# Side-chain replacements in a nanobody designed against a plasmodesmata callose-binding protein

Target sequence: MHKGLAFCLLLSLSICNLIPPSMARNGVVTMELWCVAKNNAEDAQLQSALDWACGAGGADCSPIQQGGPCYDSTDIQNTASYVFNDYFLKHGMTDESCNFDNTAALTSLNPSYNKCKFPSR

Starting nanobody (VHH) sequence: EVQLVESGGGLVQPGGSLRLSCAASGVTSSSYDMGWFRQAPGKGREFVATHRIRSKSDRTNYADSVKGRFTISRDNAGNSVYLQMNSLRAEDTAVYYCLFEQWLPVGPGGLVDYWGQGTQVTVSS

Predicted structure:
């Protein structure tokens, strides 16, 4: 989806005024995006994707290890999301880099929790 | 189709409270996450609060500027999200927008964002 409504900042396009109010994100600030685990993905699928991302995928998994700020032994959706997002940011922020066997999706809702801050661009 | 209607905004004195509501119509499922954003005059839209569904327990997250003063909640049917705003300050003056993100089934694809039109909150003596 293009952020076509951002062009309203150019002030030369009267068409902006005709855009239905409920359709658009308006403003001068780009919305942040994160790659996170889908809330309906099964734990076993998430664990498999997480293992790949931490290993062959080359994501930085030290924050989710015991003692790290993102450690969470009770909710793999949180820990997988952190790792998926790290991988996503390092691999061009493409749809393909946020797939993880269809267990991940892009979100505009800040997924940070407790001491675990999710980076964004 | 899906439409979001914010309500509960208005003029309030510093230290006061407001409760914002966002009701979704045309929704046939509760598979979505919710959030509140705000945009003050001359500034960009900023995150305020999120409510994300998780398998073990739902998660909430707040901007540092509102932690301890604002509380996000949803009804059990999942068609409405609320923002309880206490101890309001002048800097909370903004248009507040709700966001629903509907999760697609596991498989190809992502999620769909629905935005409300916004409700004005003005904190002024």
């Amino acid at each position: 989806m293009h952020k076509g409504l951002a062009f309203c900042l150019l002030l030369s396009l009267s068409i902006c005024n005709l855009i239905p109010p409920s359709m658009a994100r308006n403003g001068v600030v780009t919305m942040e995006l994160w790659c996170v685990a889908k809330n309906n993905a099964e734990d076993a699928q998430l664990q498999s994707a997480l293992d790949w991302a931490c290993g062959a995928g080359g994501a930085d998994c030290s924050p989710i290890q015991q003692g790290g700020p993102c450690y969470d032994s009770t909710d793999i959706q949180n820990t997988a999301s952190y790792v998926f997002n790290d991988y996503f940011l390092k691999h061009g922020m493409t749809d393909e880099s946020c797939n993880f066997d269809n267990t991940a999706a892009l979100t505009s809702l800040n997924p940070s929790y407790n001491k675990c801050k999710f980076p964004s661009r | 189709e899906v439409q979001l209607v914010e309500s509960g905004g208005g003029l309030v004195q510093p230290g006061g409270s407001l409760r914002l509501s966002c009701a979704a119509s045309g929704v046939t499922s509760s598979s979505y996450d919710m959030g509140w954003f705000r945009q003050a005059p001359g500034k960009g839209r900023e995150f305020v609060a999120t409510h994300r569904i998780r398998s073990k327990s739902d998660r909430t997250n707040y901007a540092d500027s509102v932690k301890g003063r604002f509380t996000i909640s949803r009804d059990n049917a999942g068609n409405s999200v609320y923002l309880q705003m206490n101890s309001l300050r002048a800097e909370d003056t903004a248009v507040y927008y709700c966001l629903f993100e509907q999760w697609l089934p596991v498989g190809p694809g992502g999620l769909v964002d629905y935005w409300g039109q916004g409700t004005q909150v003005t904190v002024s003596s």

The target is a flowering-plant sequence annotated as a plasmodesmata callose-binding protein. The site centres on the target strand A105–T107 and the following loop, S108–P111, with target A37–N39 alongside. In the starting design, binder F37, T50, L99 and E101 surround target L109, while binder R52 and E101 hydrogen-bond to target T107.

All structures and rankings here come from computational prediction, and none reflects a measurement. Each mutant is made from, and compared with, the best design so far. Numbering is sequential along each chain and follows no antibody scheme.

## D33I/I53V/E101R

D33I/I53V/E101R is predicted to be severely damaging. In the starting design, E101 in CDR3 hydrogen-bonds to target T107 and the backbone of target S108, whereas binder D33 and I53 only graze the site. The mutant cannot be placed reliably on the target. Charge reversal at position 101 is a plausible cause, but this combination does not isolate it.

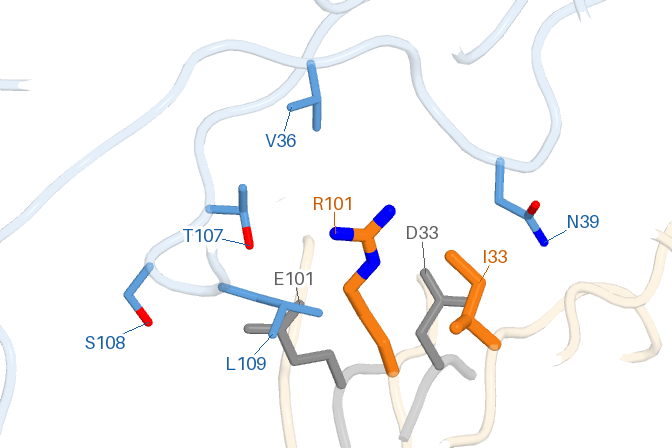
E101R and D33I near target N39 and T107–L109, with old side chains in gray, new ones in orange and target residues in blue. Here and below, any dashes link polar atoms that lie close in one sampled model; a bond that most other predictions lack is treated as absent in the text.

## R59I

R59I outperforms the starting design in silico. This CDR2 position trades a salt bridge with target D72 for packing against target Y113. Binder R52 and N61 gain hydrogen bonds to the target backbone at L109 and S112, respectively, although binder D113 loses its bond to target S108. A nonpolar side chain beside the tyrosine ring appears to seat the binder better along this loop. R59I is carried forward.

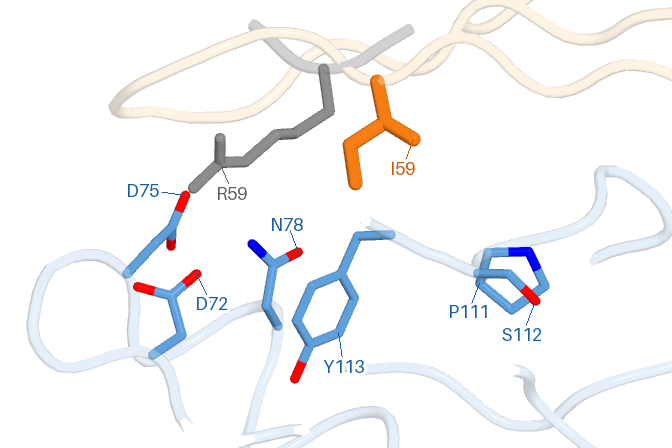
R59I with target D72, S112 and Y113.

## I53P/S55D/V106T

The mutant I53P/S55D/V106T ranks lower than the best design so far. Binder S55 in CDR2 loses its hydrogen bond to target D75, V106 in CDR3 loses its packing against target N40, and none of the new residues makes a lasting contact. Binder R54 gains bonds to target D75 and Q77, but binder R52 loses its bonds to target T107 and L109. The new aspartate may be repelled by target D75, and proline may distort CDR2; their effects cannot be separated.

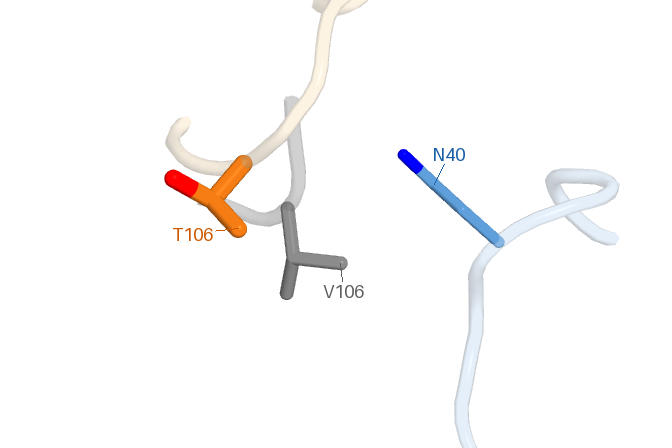
V106T with target N40.

## R52T

R52T underperforms in silico. The CDR2 arginine hydrogen-bonds to target T107 and the backbone of target L109, and lies against target L109 and P111. Threonine keeps only a marginal contact with the leucine, and the backbone of binder G107 loses its bond to target K38. The shorter side chain probably cannot reach the arginine's partners.

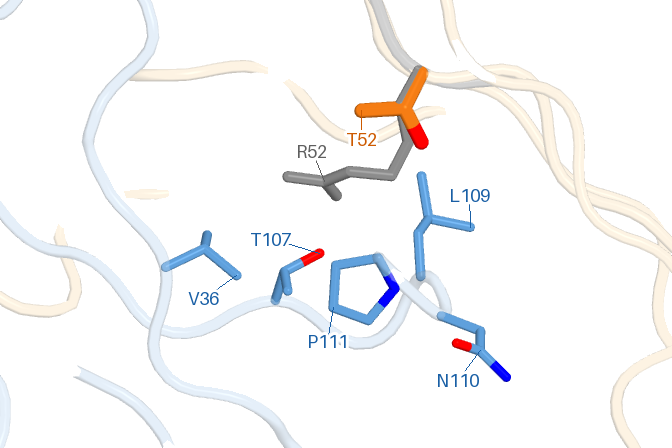
R52T with target T107, L109 and P111.

## D33Y

With D33Y, the design ranks far lower. The CDR1 aspartate makes only slight contact with target N39 and L109, yet the tyrosine mutant yields no dependable model of the complex. Lost contacts hardly explain so large a drop. One inference is that the space beside the central target residues is too small for an aromatic ring.

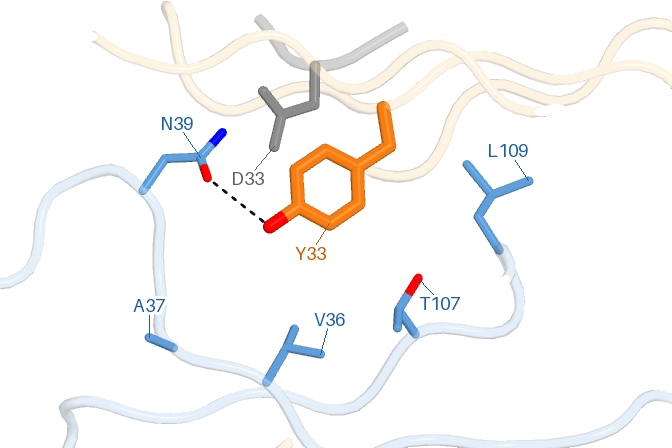
D33Y with target V36, N39, T107 and L109.

## I53V/K56G/E101K

I53V/K56G/E101K underperforms by a wide margin in silico. The replacements remove the side chain of binder K56, which rests on target T74 and D75, and the carboxylate of binder E101, which bonds to target T107 and S108. Binder I53 has little contact to lose. The mutant's placement is unresolved, but lysine's inability to accept hydrogen bonds at position 101 may contribute, as may the flexibility that glycine adds to CDR2.

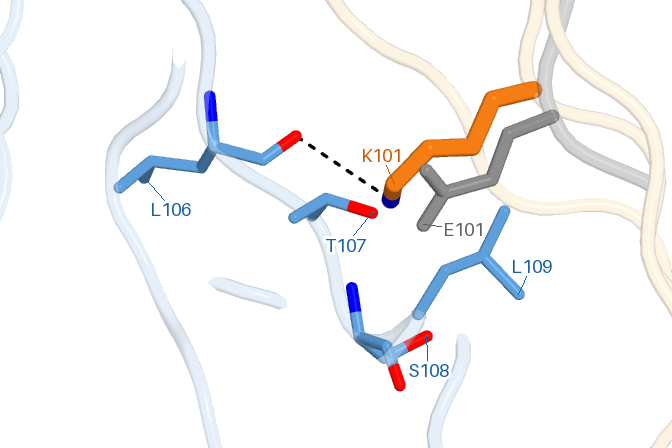
E101K with target L106–L109.

## S55R/K56V/L111Y

S55R/K56V/L111Y is predicted to be advantageous. In CDR2, R55 exchanges the serine's bond to target D75 for a salt bridge with target D43, a hydrogen bond to the backbone of target A41 and packing against target Q77. Binder V56 keeps contact with target T74. In CDR3, where leucine lay against target T107, Y111 meets target A105 and bonds to the backbone of target N39.

Binder R54 and D113 also gain hydrogen bonds, while binder W103 loses some packing. The longer polar side chains seem to reach new partners, although no single replacement can take the credit. All three are carried forward.

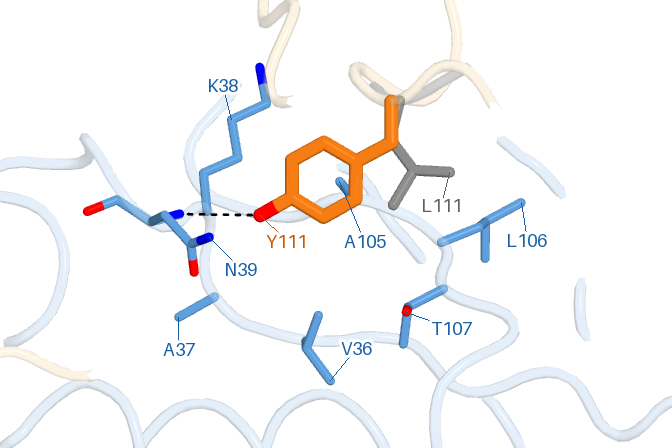
L111Y with target N39 and A105–T107.

## R52D

R52D ranks lower than the best design so far. Aspartate merely brushes target L109–P111 and lacks the arginine's hydrogen bonds to target T107 and L109. Nearby, binder R54 loses its bond to target N39. Together with R52T, this suggests that the position needs a long hydrogen-bond donor.

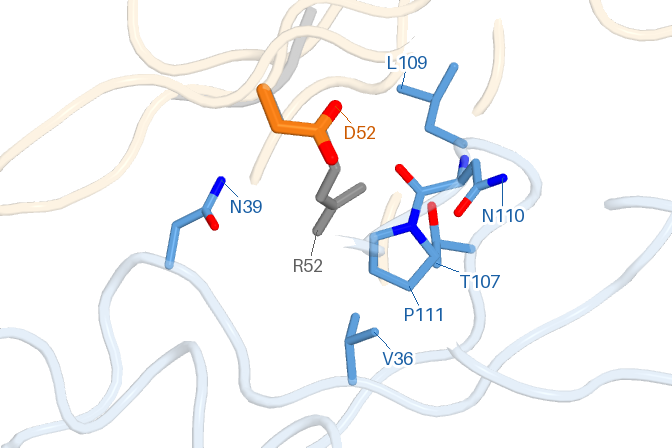
R52D with target T107 and L109–P111.

## T50F/R55Q/I59N

The combination T50F/R55Q/I59N is predicted to be highly damaging. It alters CDR2 residues that contact target L109, D43 and Y113, respectively, and no credible arrangement of the complex emerges. Phenylalanine may crowd the target leucine, glutamine cannot form the salt bridge, and asparagine offers the tyrosine less nonpolar surface. Any of these could contribute.

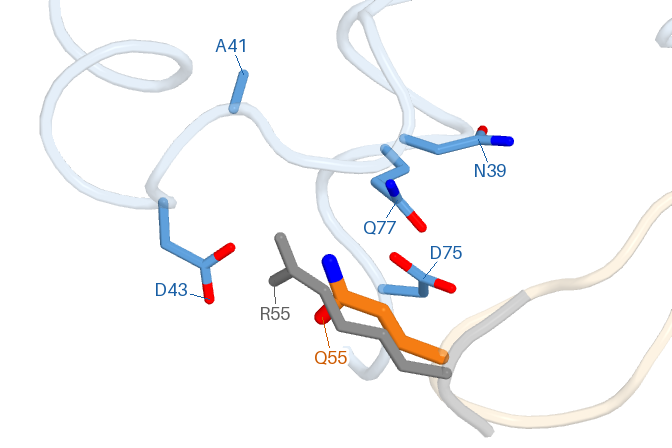
R55Q, with the mutant laid onto the earlier design's pose, near target A41, D43 and Q77.

## L99T/G109V/Y111M

L99T/G109V/Y111M, all in CDR3, underperforms in silico. Binder T99 retains little of the leucine's packing against target L109, and binder M111 lacks the tyrosine's bond to the backbone of target N39. Binder V109 finds no stable partner. The nanobody shifts, and its D113 loses a bond to target S108. Looser packing and lost hydrogen bonds probably share responsibility.

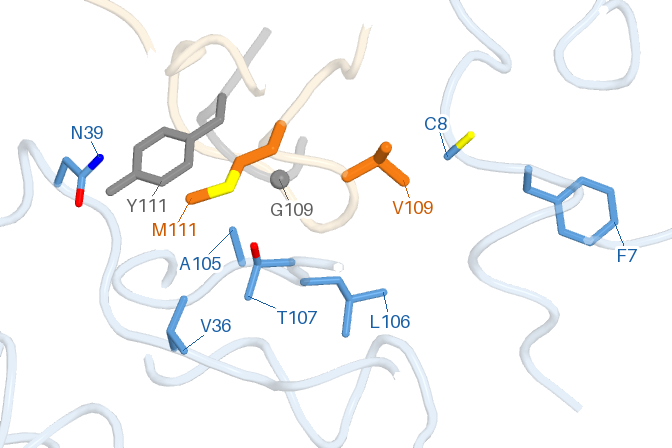
Y111M and G109V with target N39 and A105–T107.

## I59R

The reversion I59R ranks far lower. Arginine recovers the salt bridge with target D72 at the expense of packing against target Y113, and the nanobody moves. Binder N61 loses its bonds to the target backbone at N110 and S112, though it gains a different bond to the former, and CDR3 gains contacts with target K38. Both directions of this exchange favor isoleucine, which suggests that a salt bridge can be worth less than the neighbouring contacts it disturbs.

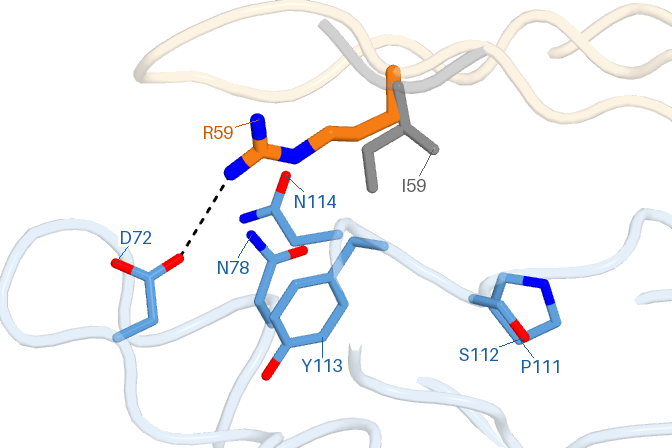
I59R with target D72, S112 and Y113.

## E101H

E101H is predicted to be damaging. Histidine still lies against target T107 and L109, but bonds to the backbone of target L106 in place of the glutamate's partners, target T107 and S108. The binder shifts, and its R52 loses the bonds to target T107 and L109. Preserved packing apparently does not make up for the altered hydrogen-bond network.

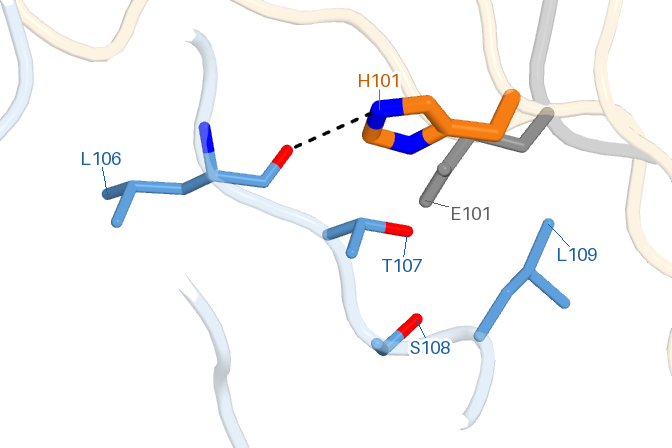
E101H with target L106–L109.

## T50E/V56Y/P105D

T50E/V56Y/P105D ranks below the best design so far. Binder E50 keeps contact with target L109 and bonds to the backbone of target N110. Binder Y56 rests on target D75 instead of T74, and binder D105 replaces the proline's packing against target K38 with a backbone hydrogen bond. Elsewhere, binder F47 and R55 lose packing against target N110 and Q77, respectively. These mixed gains and losses do not clearly explain the result.

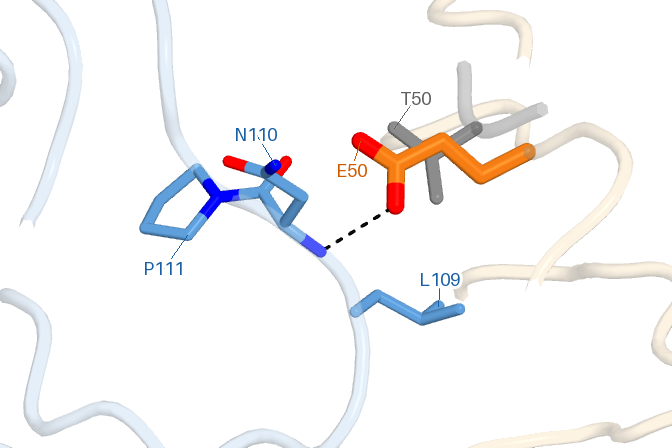
T50E with target L109–P111.

## D33A

D33A ranks higher than the best design so far. Alanine gives up the hydrogen bond that D33 makes to target N39 in that design, and only skims target L109. The nanobody shifts: its R52 now also packs against target T107, and its R54 trades a bond to target N39 for bonds to target S81 and the backbone of target A37. Binder N61 and W103 lose contacts with target S112 and N39, respectively.

Given the D33Y result, a small side chain here may leave room for neighbouring residues to settle against the target. D33A is carried forward.

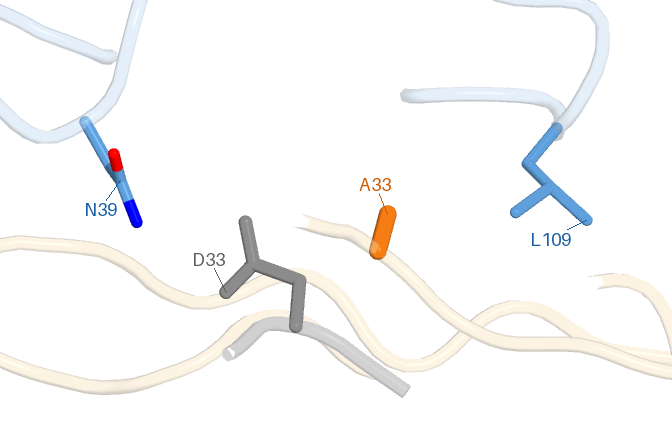
D33A with target N39 and L109.

## W103R

In silico, W103R underperforms. The CDR3 tryptophan lies against target K38 and N40, whereas arginine keeps only the latter contact. Further along the loop, binder P108 loses contact with target N99, and binder G109 loses its backbone bond to target C98. New bonds from CDR2 to target N39 do not appear to compensate. An aromatic ring probably suits the target lysine better than another positive charge does.

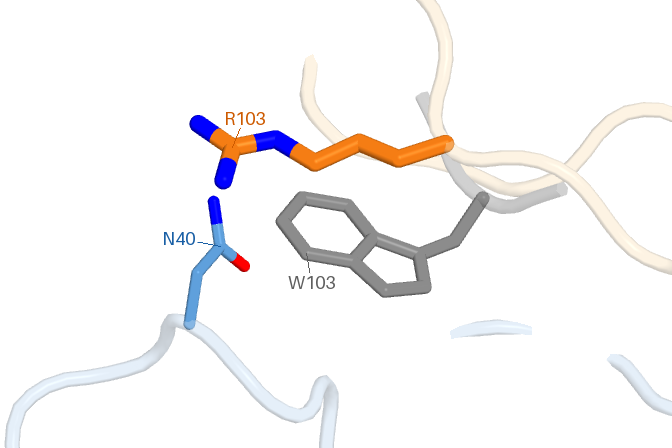
W103R near target N40, with the old binder laid onto the new pose.

## S57G

S57G is predicted to be damaging. The CDR2 serine has only a glancing contact with target D75, glycine has no persistent one, and binder Y111 gains packing against target R25. The contacts do not account for the outcome, though greater loop flexibility is a possible cause.

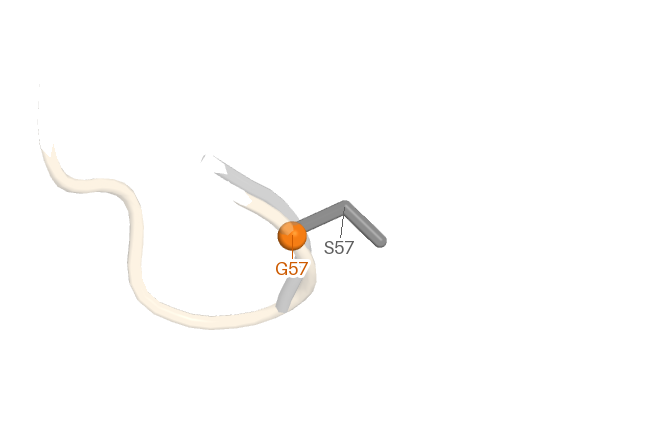
S57G, with no target residue close enough to be drawn.

## G35V/R54Y/P108R

The mutant G35V/R54Y/P108R ranks far lower. In the best design so far, binder R54 bonds to target A37, N78 and S81, binder P108 lies against target D95, E96 and N99, and binder G35 sits at the edge of target L109. The mutant has no reliably modelled orientation. Loss of the arginine's network, a reshaped CDR3 and crowding by valine are all possible causes.

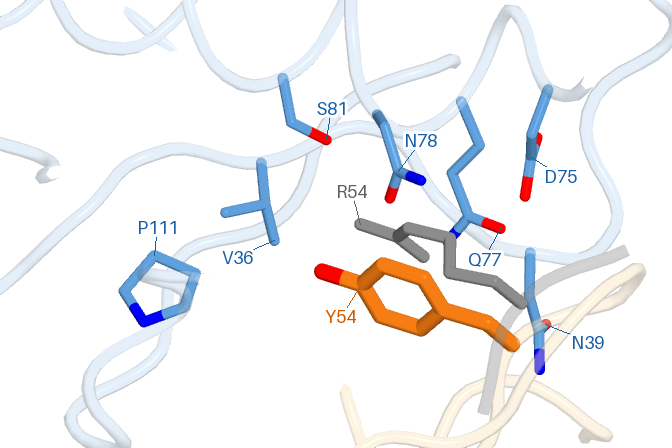
R54Y with target Q77, N78 and S81.

## E101R

E101R alone is predicted to be severely damaging. It removes the carboxylate that bonds to target T107 and the backbone of target S108, and the complex can no longer be modelled with confidence. This replacement is therefore sufficient for a large drop in this design. Along with the histidine mutant and the lysine-containing combination, it points to a need for glutamate's hydrogen-bond acceptors at this position.

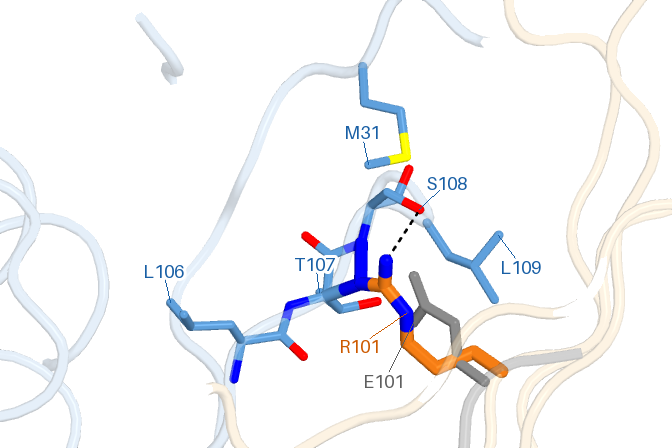
E101R with target M31 and L106–L109.

## D33A/S55R/K56V/R59I/L111Y

The best design overall carries D33A/S55R/K56V/R59I/L111Y. It ranks far higher than the starting design, and its interface is predicted with confidence.

Final sequence: EVQLVESGGGLVQPGGSLRLSCAASGVTSSSYAMGWFRQAPGKGREFVATHRIRRVSDITNYADSVKGRFTISRDNAGNSVYLQMNSLRAEDTAVYYCLFEQWLPVGPGGYVDYWGQGTQVTVSS

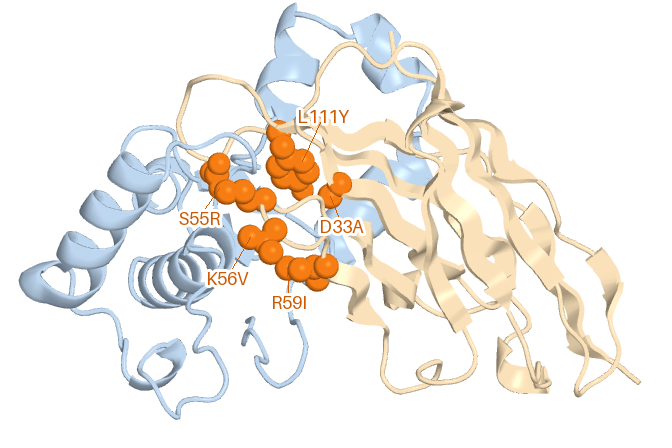
The whole final complex, with the target in pale blue, the binder in pale orange and side chains that differ from the start as orange spheres.

The predictions favor a binder that encloses target L109 and hydrogen-bonds to the chain around it. Binder F37, F47, T50 and L99 supply the packing, while glutamate at 101 and arginine at 52 bond to target T107 and the adjacent backbone. Single replacements also support a small residue at binder position 33, a nonpolar isoleucine at 59 against target Y113, and tryptophan at 103 against target K38 and N40.

Support for the remaining positions comes from combined replacements and is less certain. The models favor binder arginines at 54, facing target N78 and S81, and at 55, facing target D43, together with valine at 56 and tyrosine at 111.

The predictions disfavor a positive charge or histidine at binder position 101, short side chains at 52, a bulky ring at 33, arginine at 59 or 103, and glycine at 57. Positions 33 and 59 further suggest that an individual hydrogen bond or salt bridge is worth giving up when the surrounding interface fits better without it.